# Notebook: a two-helix minibinder on a WXG100 protein

## The starting complex

The target is a WXG100 family type VII secretion protein from Nocardiaceae, and the sequence used here may be only one domain of it. Proteins of this family are small, largely helical, and named for a Trp-X-Gly motif.

Target sequence: MRKQMTQSRCAYRFSTLSESEAEFAVELDGLQTLATRLDGLIESIDRNVAELSAQAASVRSYWTGEAADAYTERHLAWHAAVSELTDEIFNVQARLRNAHHQYSDAVATNLRMLGRG

The binder is a minibinder of 94 residues.

Starting design: DDDEEEEEDLDEERQELLEAKLVRLEKALSEILEPGGAMLSIAVKAKKSKDKDKKDKDKEKEAAEKPLKEAAEKYLDQAVRVIEVLREILEELA

Predicted starting complex, target first:
């Protein structure tokens, strides 16, 4: 059979490489999709926090006293906690983008080594 | 020989779990705006009432302030929920 030798050894290695490339492509796509999803989440958090902070400031124009001060203190603590957690999400995003870059470089390096054959 | 196929199923399950938490957070964020708006409306009404009543009675001050305290507790309860879901998201990402 005129194509058997090419398919027997090269097909096995190319099939293995194709499976590895497909796994890397799925992982890279998953990392990018998650990073994009987190971008949207951060924007949604920022919009809601800005709206809530504006409402809190407006409430203080009409409500004063010790209970109002306690409300303000708890709102400010909440705002700080959300900011810290949002910063942690942003740090995860940065790690996802870095992992994506490192995987892309590793795939390109492996293809270059095999391409020289 | 290895359990790599089960690990791939776990990764897909983890991605679905994470997405559910993201949706819960977006819902919690949208729901917190209602108590905030209610607090402002109550505060405006309470100030107008105090201006009319000459404010010589601590009892009237406490009665006008009670709806504000209740609305603030609802707002802060929802605010705690947002924090809880955010922490769950970060644990899943870890």
């Amino acid at each position: 059979m005129r194509k058997q030798m090419t398919q027997s050894r090269c097909a096995y290695r190319f099939s293995t490489l194709s499976e590895s490339e497909a796994e890397f492509a799925v992982e890279l796509d998953g990392l990018q999709t998650l990073a994009t999803r987190l971008d949207g989440l951060i924007e949604s958090i920022d919009r809601n926090v800005a709206e809530l902070s504006a409402q809190a400031a407006s409430v203080r124009s009409y409500w004063t006293g010790e209970a109002a001060d306690a409300y303000t203190e708890r709102h400010l603590a909440w705002h700080a906690a959300v900011s810290e957690l949002t910063d942690e999400i942003f740090n995860v995003q940065a790690r996802l983008r870095n992992a994506h870059h490192q995987y892309s470089d590793a795939v390109a390096t492996n293809l270059r080594m095999l391409g020289r054959g | 020989d290895d359990d790599e196929e089960e690990e791939e199923d776990l990764d897909e399950e983890r991605q679905e779990l994470l997405e559910a938490k993201l949706v819960r957070l977006e819902k919690a964020l949208s729901e917190i705006l209602e108590p905030g708006g209610a607090m402002l409306s109550i505060a405006v009404k309470a100030k107008k009432s105090k201006d009319k009543d000459k404010k010589d009675k601590d009892k009237e001050k406490e009665a006008a302030e009670k709806p504000l305290k209740e609305a603030a507790e609802k707002y802060l309860d929802q605010a705690v929920r947002v924090i809880e879901v955010l922490r769950e998201i970060l644990e899943e990402l870890a």

Two binder helices make the contacts, joined by a long, highly charged stretch. On helix 1, E19 and E26 form salt bridges with the target's R37, and L22, L25 and L29 run along L41, I45 and N48. Further on, I32 and L33 meet L52, M39 and L40 meet V59, and A43, V44 and K47 gather around Y62.

On helix 2, E65, L68 and A72 surround W63 in a target loop. Y75 sits against Y71 and H75, A79 and I83 against W78, and L86, R87 and L90 against L85. L93 closes the far end beside L34, L38 and V92.

The structures and the outcomes below all come from computation; no experiment has checked any of them. Each variant is compared with the baseline, meaning the best design so far.

## Helix 1 beside E51 and Y62

The first variant is L33K. In the starting design, L33 rests against the target's E51 and L52. The change is expected to enhance affinity, and K33 joins the baseline. The lysine forms a salt bridge with E51 and a hydrogen bond with N48, while E26 loses its salt bridge with R37. A positive charge probably suits the acidic E51 better than leucine does.

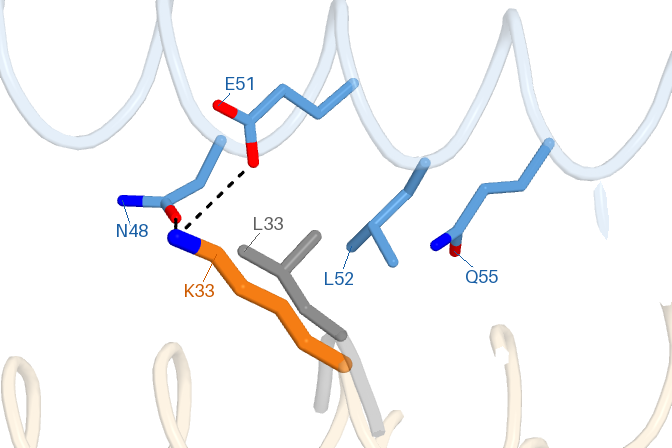
L33K beside target residues N48, E51, L52 and Q55, with the old side chain gray, the new one orange and the target blue. Each close-up shows one of several predicted models, with close polar atoms joined by dashes; the text follows the consensus of the predictions, so the two can differ.

V44K changes a valine that lies against the target's Y62. This variant comes out ahead in the prediction, so K44 is carried forward too. The lysine still contacts Y62. Its long chain can plausibly keep that contact while its charged end stays in water.

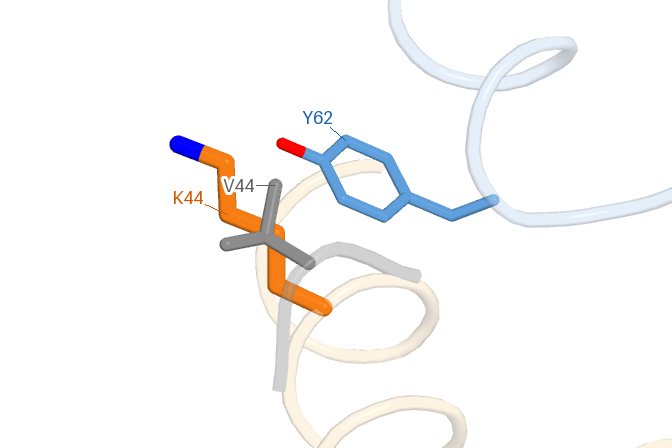
V44K next to target residue Y62.

## Helix 2 from A67 to L85

K69F replaces a lysine near the start of helix 2 that touches the target's A67. The variant underperforms in silico, and the baseline keeps K69. F69 holds A67 and adds W63, but E73 nearby loses its salt bridge with R74. The extra aromatic contact seems not to repay that lost charge pairing.

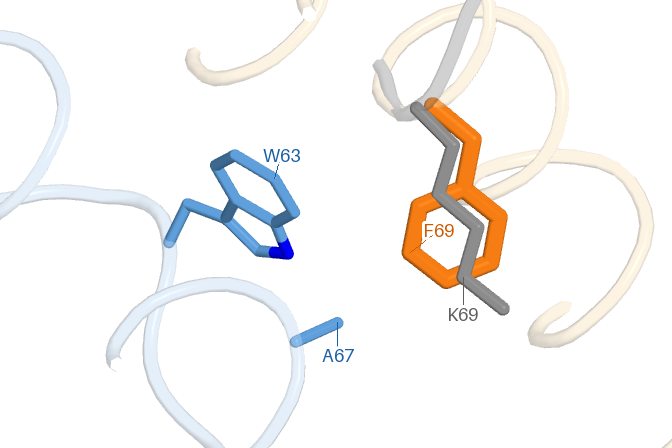
K69F with target residues W63 and A67.

L90I swaps one greasy side chain for another of the same size, at a position that meets the target's L85, E88 and I89. The change is predicted to be harmless, about level with the baseline, which stays as it was. I90 touches the same three residues, as might be expected from so similar a side chain.

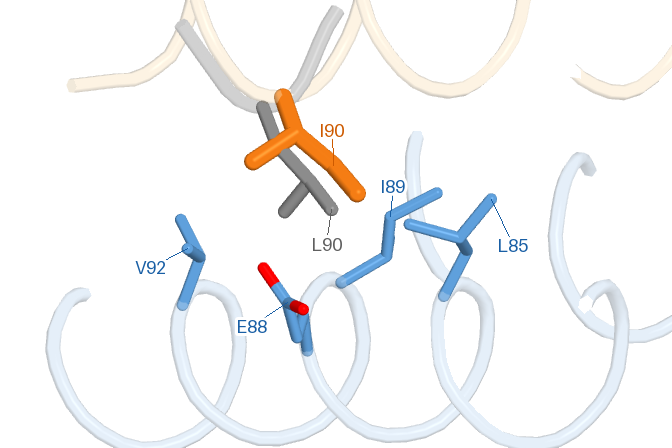
L90I with target residues L85, E88, I89 and V92.

R87V removes a charge from a residue that leans on the target's L85. In the prediction it neither gains nor loses appreciably, and R87 is kept. V87 still reaches L85, so the arginine's charge appears to matter little here.

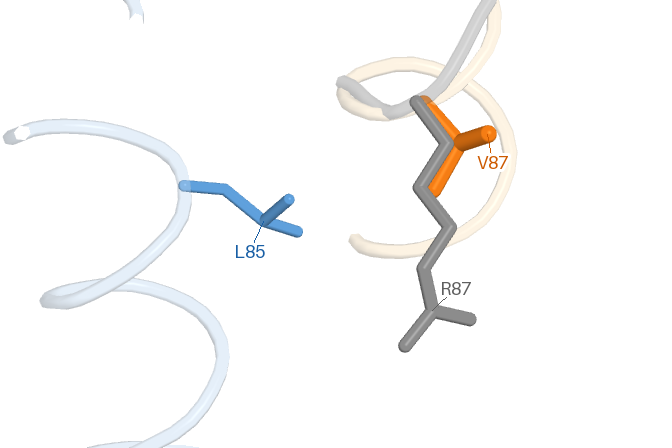
R87V with target residue L85.

## Helix 1 from L18 to I32

This variant carries two changes, L18F and I32P. L18 only grazes the target's L34, whereas I32 sits against L52. Together they are predicted to be strongly harmful, and neither is kept. The whole pose shifts: F18 finds L85 and I89, P32 has no lasting contact, L22 loses R37, and L86 trades V82 for I45. Proline commonly disrupts helices, which may explain the shift, but no variant separates the two changes.

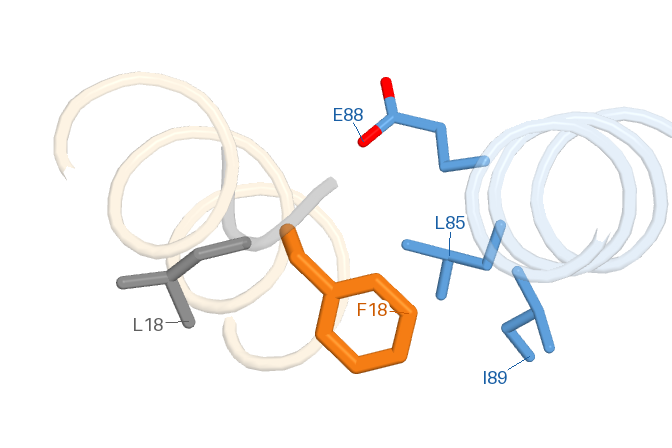
L18F with target residues L85, E88 and I89, the old binder laid onto the new pose.

## Helix 2 along L85, W78 and Y71

L90F returns to the position facing the target's L85, E88 and I89, this time with an aromatic ring. It is expected to reduce affinity by a large margin, so L90 remains. F90 keeps E88 and I89 and gains V92 but gives up L85, and I83 loses L85 as well. The ring is probably too bulky for a site that accepts leucine and isoleucine equally.

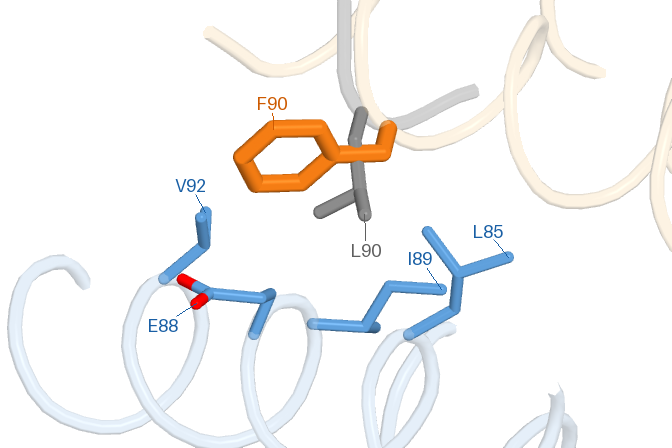
L90F with target residues L85, E88, I89 and V92.

I83K puts a charge on a residue that touches the target's W78, A81, V82 and L85. Surprisingly, the variant is predicted to be harmless, level with the baseline, which does not change. K83 keeps only A81 and V82, and L90 loses L85. Elsewhere, Y75 gains L52, L76 gains Y71 and L86 gains I45. These new contacts may offset the lost ones.

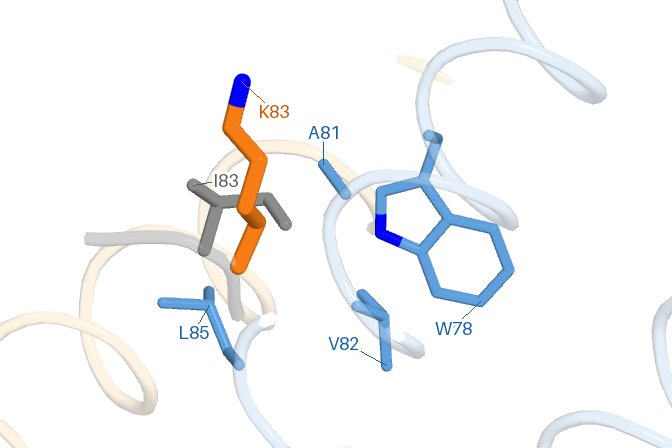
I83K with target residues W78, A81, V82 and L85.

Y75A cuts a tyrosine back to a methyl group. Y75 lies against the target's Y71 and hydrogen-bonds to H75. The variant falls far behind in the prediction, and Y75 stays. The model does not settle on a trustworthy placement, so no new contacts can be read. Alanine has neither the ring nor the hydroxyl, which likely costs both interactions.

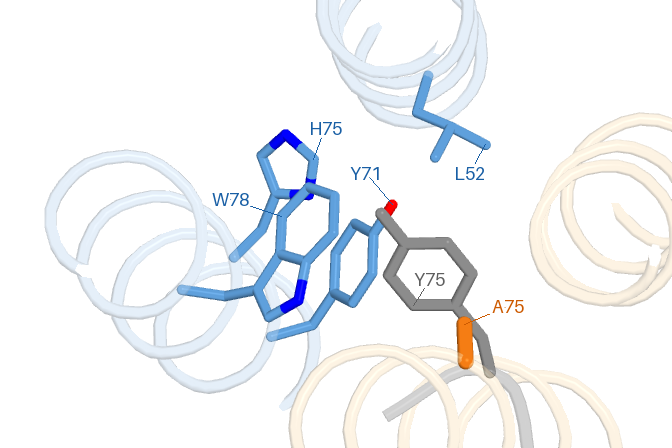
Y75A with target residues L52, Y71, H75 and W78, the variant laid onto the earlier design's pose.

R87L tests a larger greasy residue than valine where R87 leans on the target's L85. It is about even with the baseline in silico, and R87 is retained. L87 makes the same single contact. Arginine, valine and leucine all reach L85, which probably explains why they are hard to tell apart.

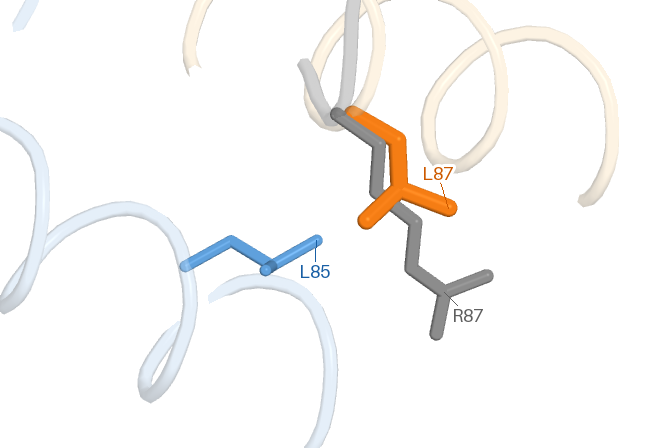
R87L with target residue L85.

## The W63 loop and the end of helix 2

Here G36D and E65K are made together. G36, late in helix 1, comes only marginally near the target's Q55, while E65 contacts W63 and hydrogen-bonds to it. The pair is predicted to be severely harmful, and the baseline is unchanged. The modelled pose is too uncertain to yield contacts for either new residue. E65K reverses a charge beside W63, which could contribute, but the two changes cannot be separated.

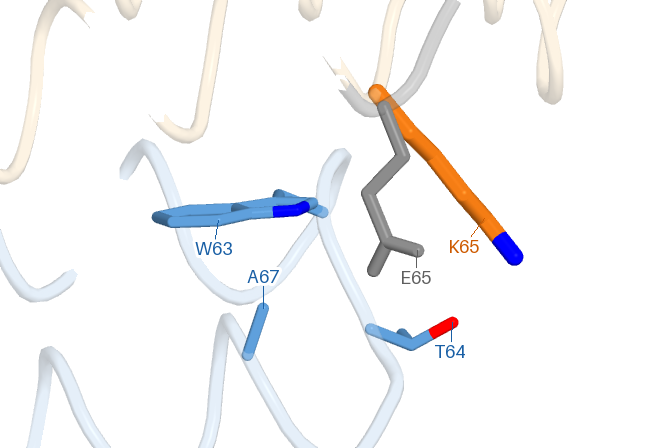
E65K with target residues W63, T64 and A67.

L93H alters a leucine near the end of helix 2 that sits against the target's L38 and V92. The variant underperforms heavily in silico, so L93 is kept. H93 makes only faint contact with L34 and V92, although E19 gains contact with R37. Histidine is more polar than leucine and probably fits this greasy patch poorly.

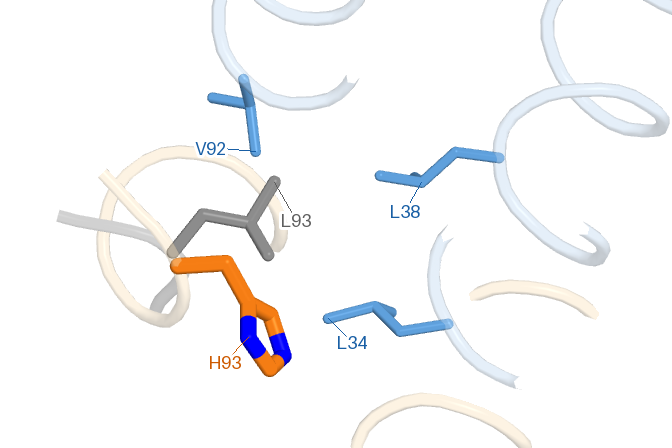
L93H with target residues L34, L38 and V92.

## Around V59, R37 and W78

L40F enlarges a helix 1 residue that touches the target's S58, V59 and Y62. The change is predicted to be harmful, and L40 stays in the baseline. F40 keeps all three contacts, but I83 on the other helix loses V82 and L85. The bulkier ring may nudge the binder slightly out of place.

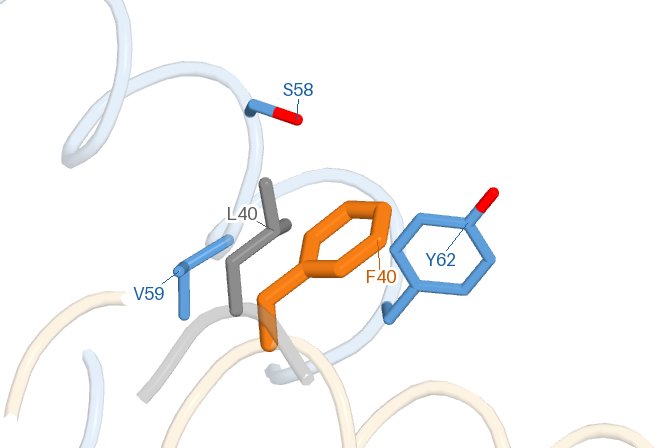
L40F with target residues S58, V59 and Y62.

M39T shortens the neighboring side chain, which meets the target's V59, W63 and Y71. The outcome is a near tie with the baseline, and M39 remains. T39 keeps V59 and Y71 but not W63. Farther away, Q15 and E19 gain L34, while K33 loses its salt bridge with E51, L29 loses N48 and I83 loses V82. D11 also comes near the target's E27, a like charge. These mixed shifts do not clearly explain the tie.

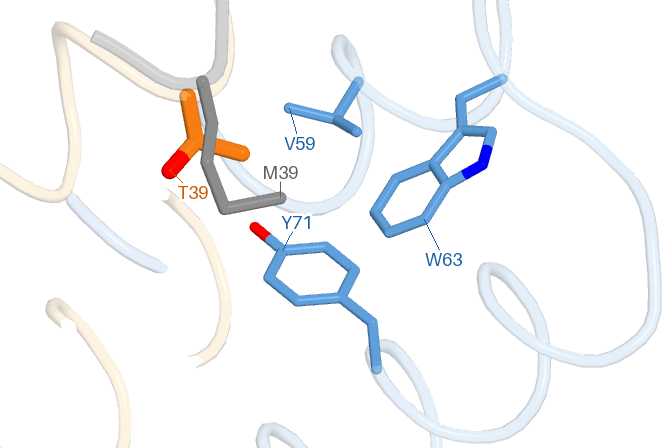
M39T with target residues V59, W63 and Y71.

E26A and L93M come as a pair. In the current baseline, E26 forms a salt bridge with the target's R37, and L93 touches L38 and V92. The variant comes out behind in the prediction, and neither change is adopted. A26 has no lasting contact, M93 keeps both of its partners, and I83 loses V82 and L85. The missing charge pairing is a plausible cause, but the pair leaves it unproven.

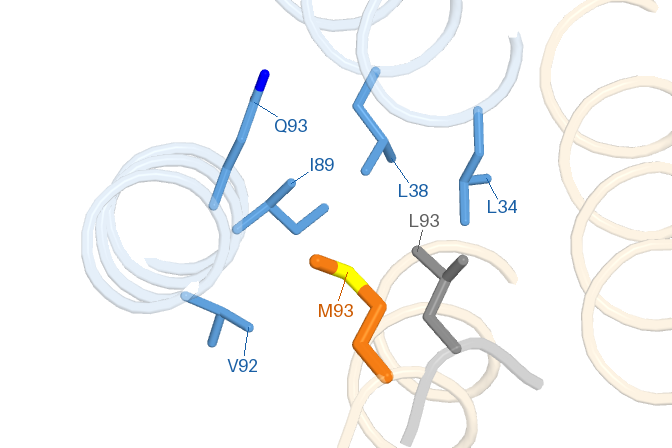
L93M with target residues L34, L38, I89, V92 and Q93.

M39I and A79I are also made together, one on each helix. M39 touches the target's V59, W63 and Y71; A79 lies against W78, to which its backbone hydrogen-bonds. This variant outperforms the baseline in silico, and both changes are carried forward. I39 keeps V59 and Y71, and I79 keeps the backbone bond and the W78 contact. I32 gains W78 and L76 gains Y71, while I83 loses V82. More greasy surface near W78 may help, though the gain cannot be assigned to either change.

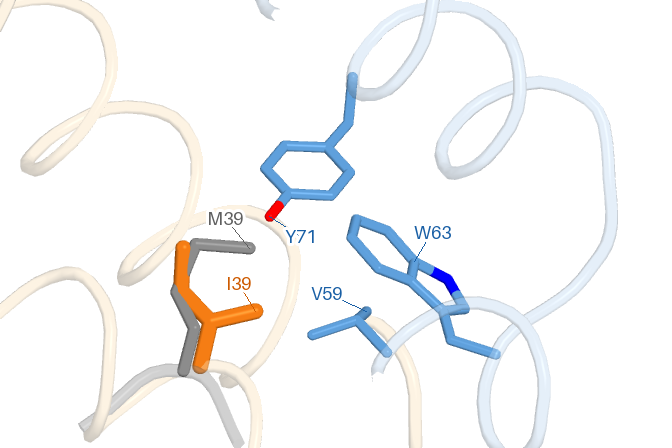
M39I with target residues V59, W63 and Y71.

## K69 and the start of helix 1

K69Q exchanges a charged side chain for a neutral polar one against the target's A67. It is predicted to be harmless, with no real difference from the baseline, and K69 stays. Q69 touches A67 just as lysine does. The positive charge itself therefore seems dispensable.

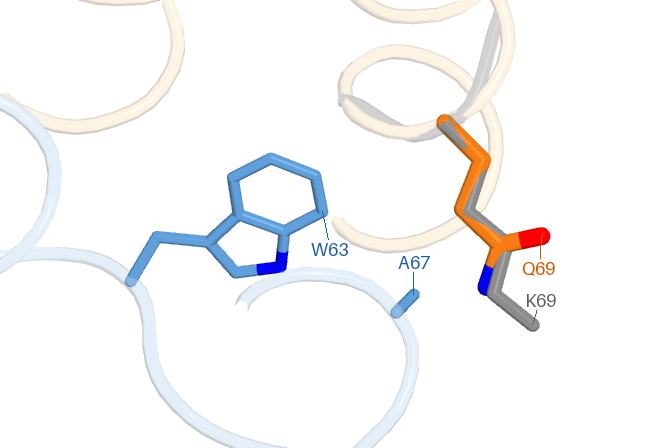
K69Q with target residues W63 and A67.

E12L places a greasy residue near the start of helix 1, where E12 has no lasting contact with the target. The prediction shows no meaningful change, and E12 is kept. L12 finds no partner either, which fits the flat outcome.

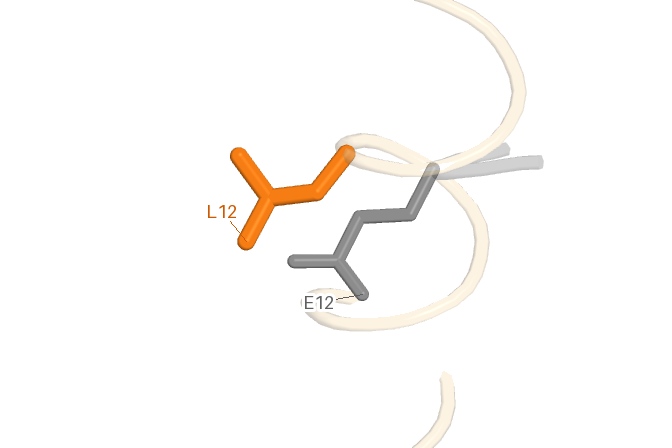
E12L, with no target residue close enough to be drawn.

## The finished design

The overall best design carries L33K, V44K, M39I and A79I. It is predicted to be far better than the starting design, and its modelled interface is confident.

Final design: DDDEEEEEDLDEERQELLEAKLVRLEKALSEIKEPGGAILSIAKKAKKSKDKDKKDKDKEKEAAEKPLKEAAEKYLDQIVRVIEVLREILEELA

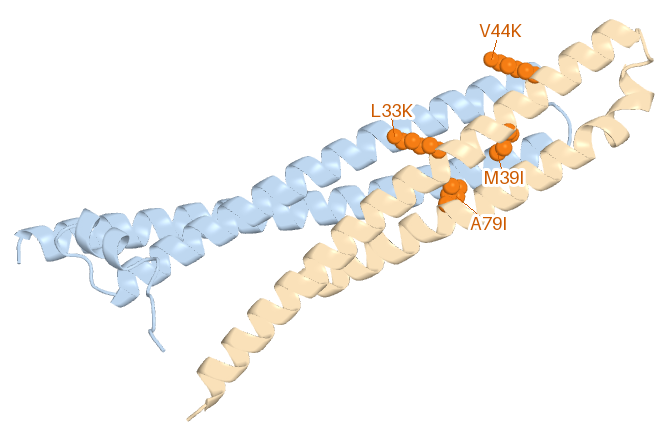
The whole final complex, with the target pale blue, the binder pale orange and the side chains that differ from the start shown as orange spheres.

## What this target wants from a binder

The predictions favor lysine at 33 and 44 on helix 1, near the target's E51 and Y62. In the final model K33 holds N48 but no longer E51, so its salt bridge is not a fixed feature. Isoleucine at 39 and 79 is favored only as a pair; threonine at 39 made no difference by itself.

On helix 2, Y75 looks central, with its ring against Y71 and its hydrogen bond to H75, and alanine there is best avoided. Position 90 wants a leucine or isoleucine, not phenylalanine. Position 93 wants leucine rather than histidine; methionine was tried only alongside E26A. Position 40 also favors leucine over phenylalanine, and 69 a polar side chain over an aromatic one.

Some positions look forgiving: 87 accepts arginine, valine or leucine, 83 tolerates lysine, and 12 lies outside the interface. Keeping E26 opposite R37, E65 beside W63, and proline out of position 32 all seem prudent, but those lessons rest on paired changes and remain tentative.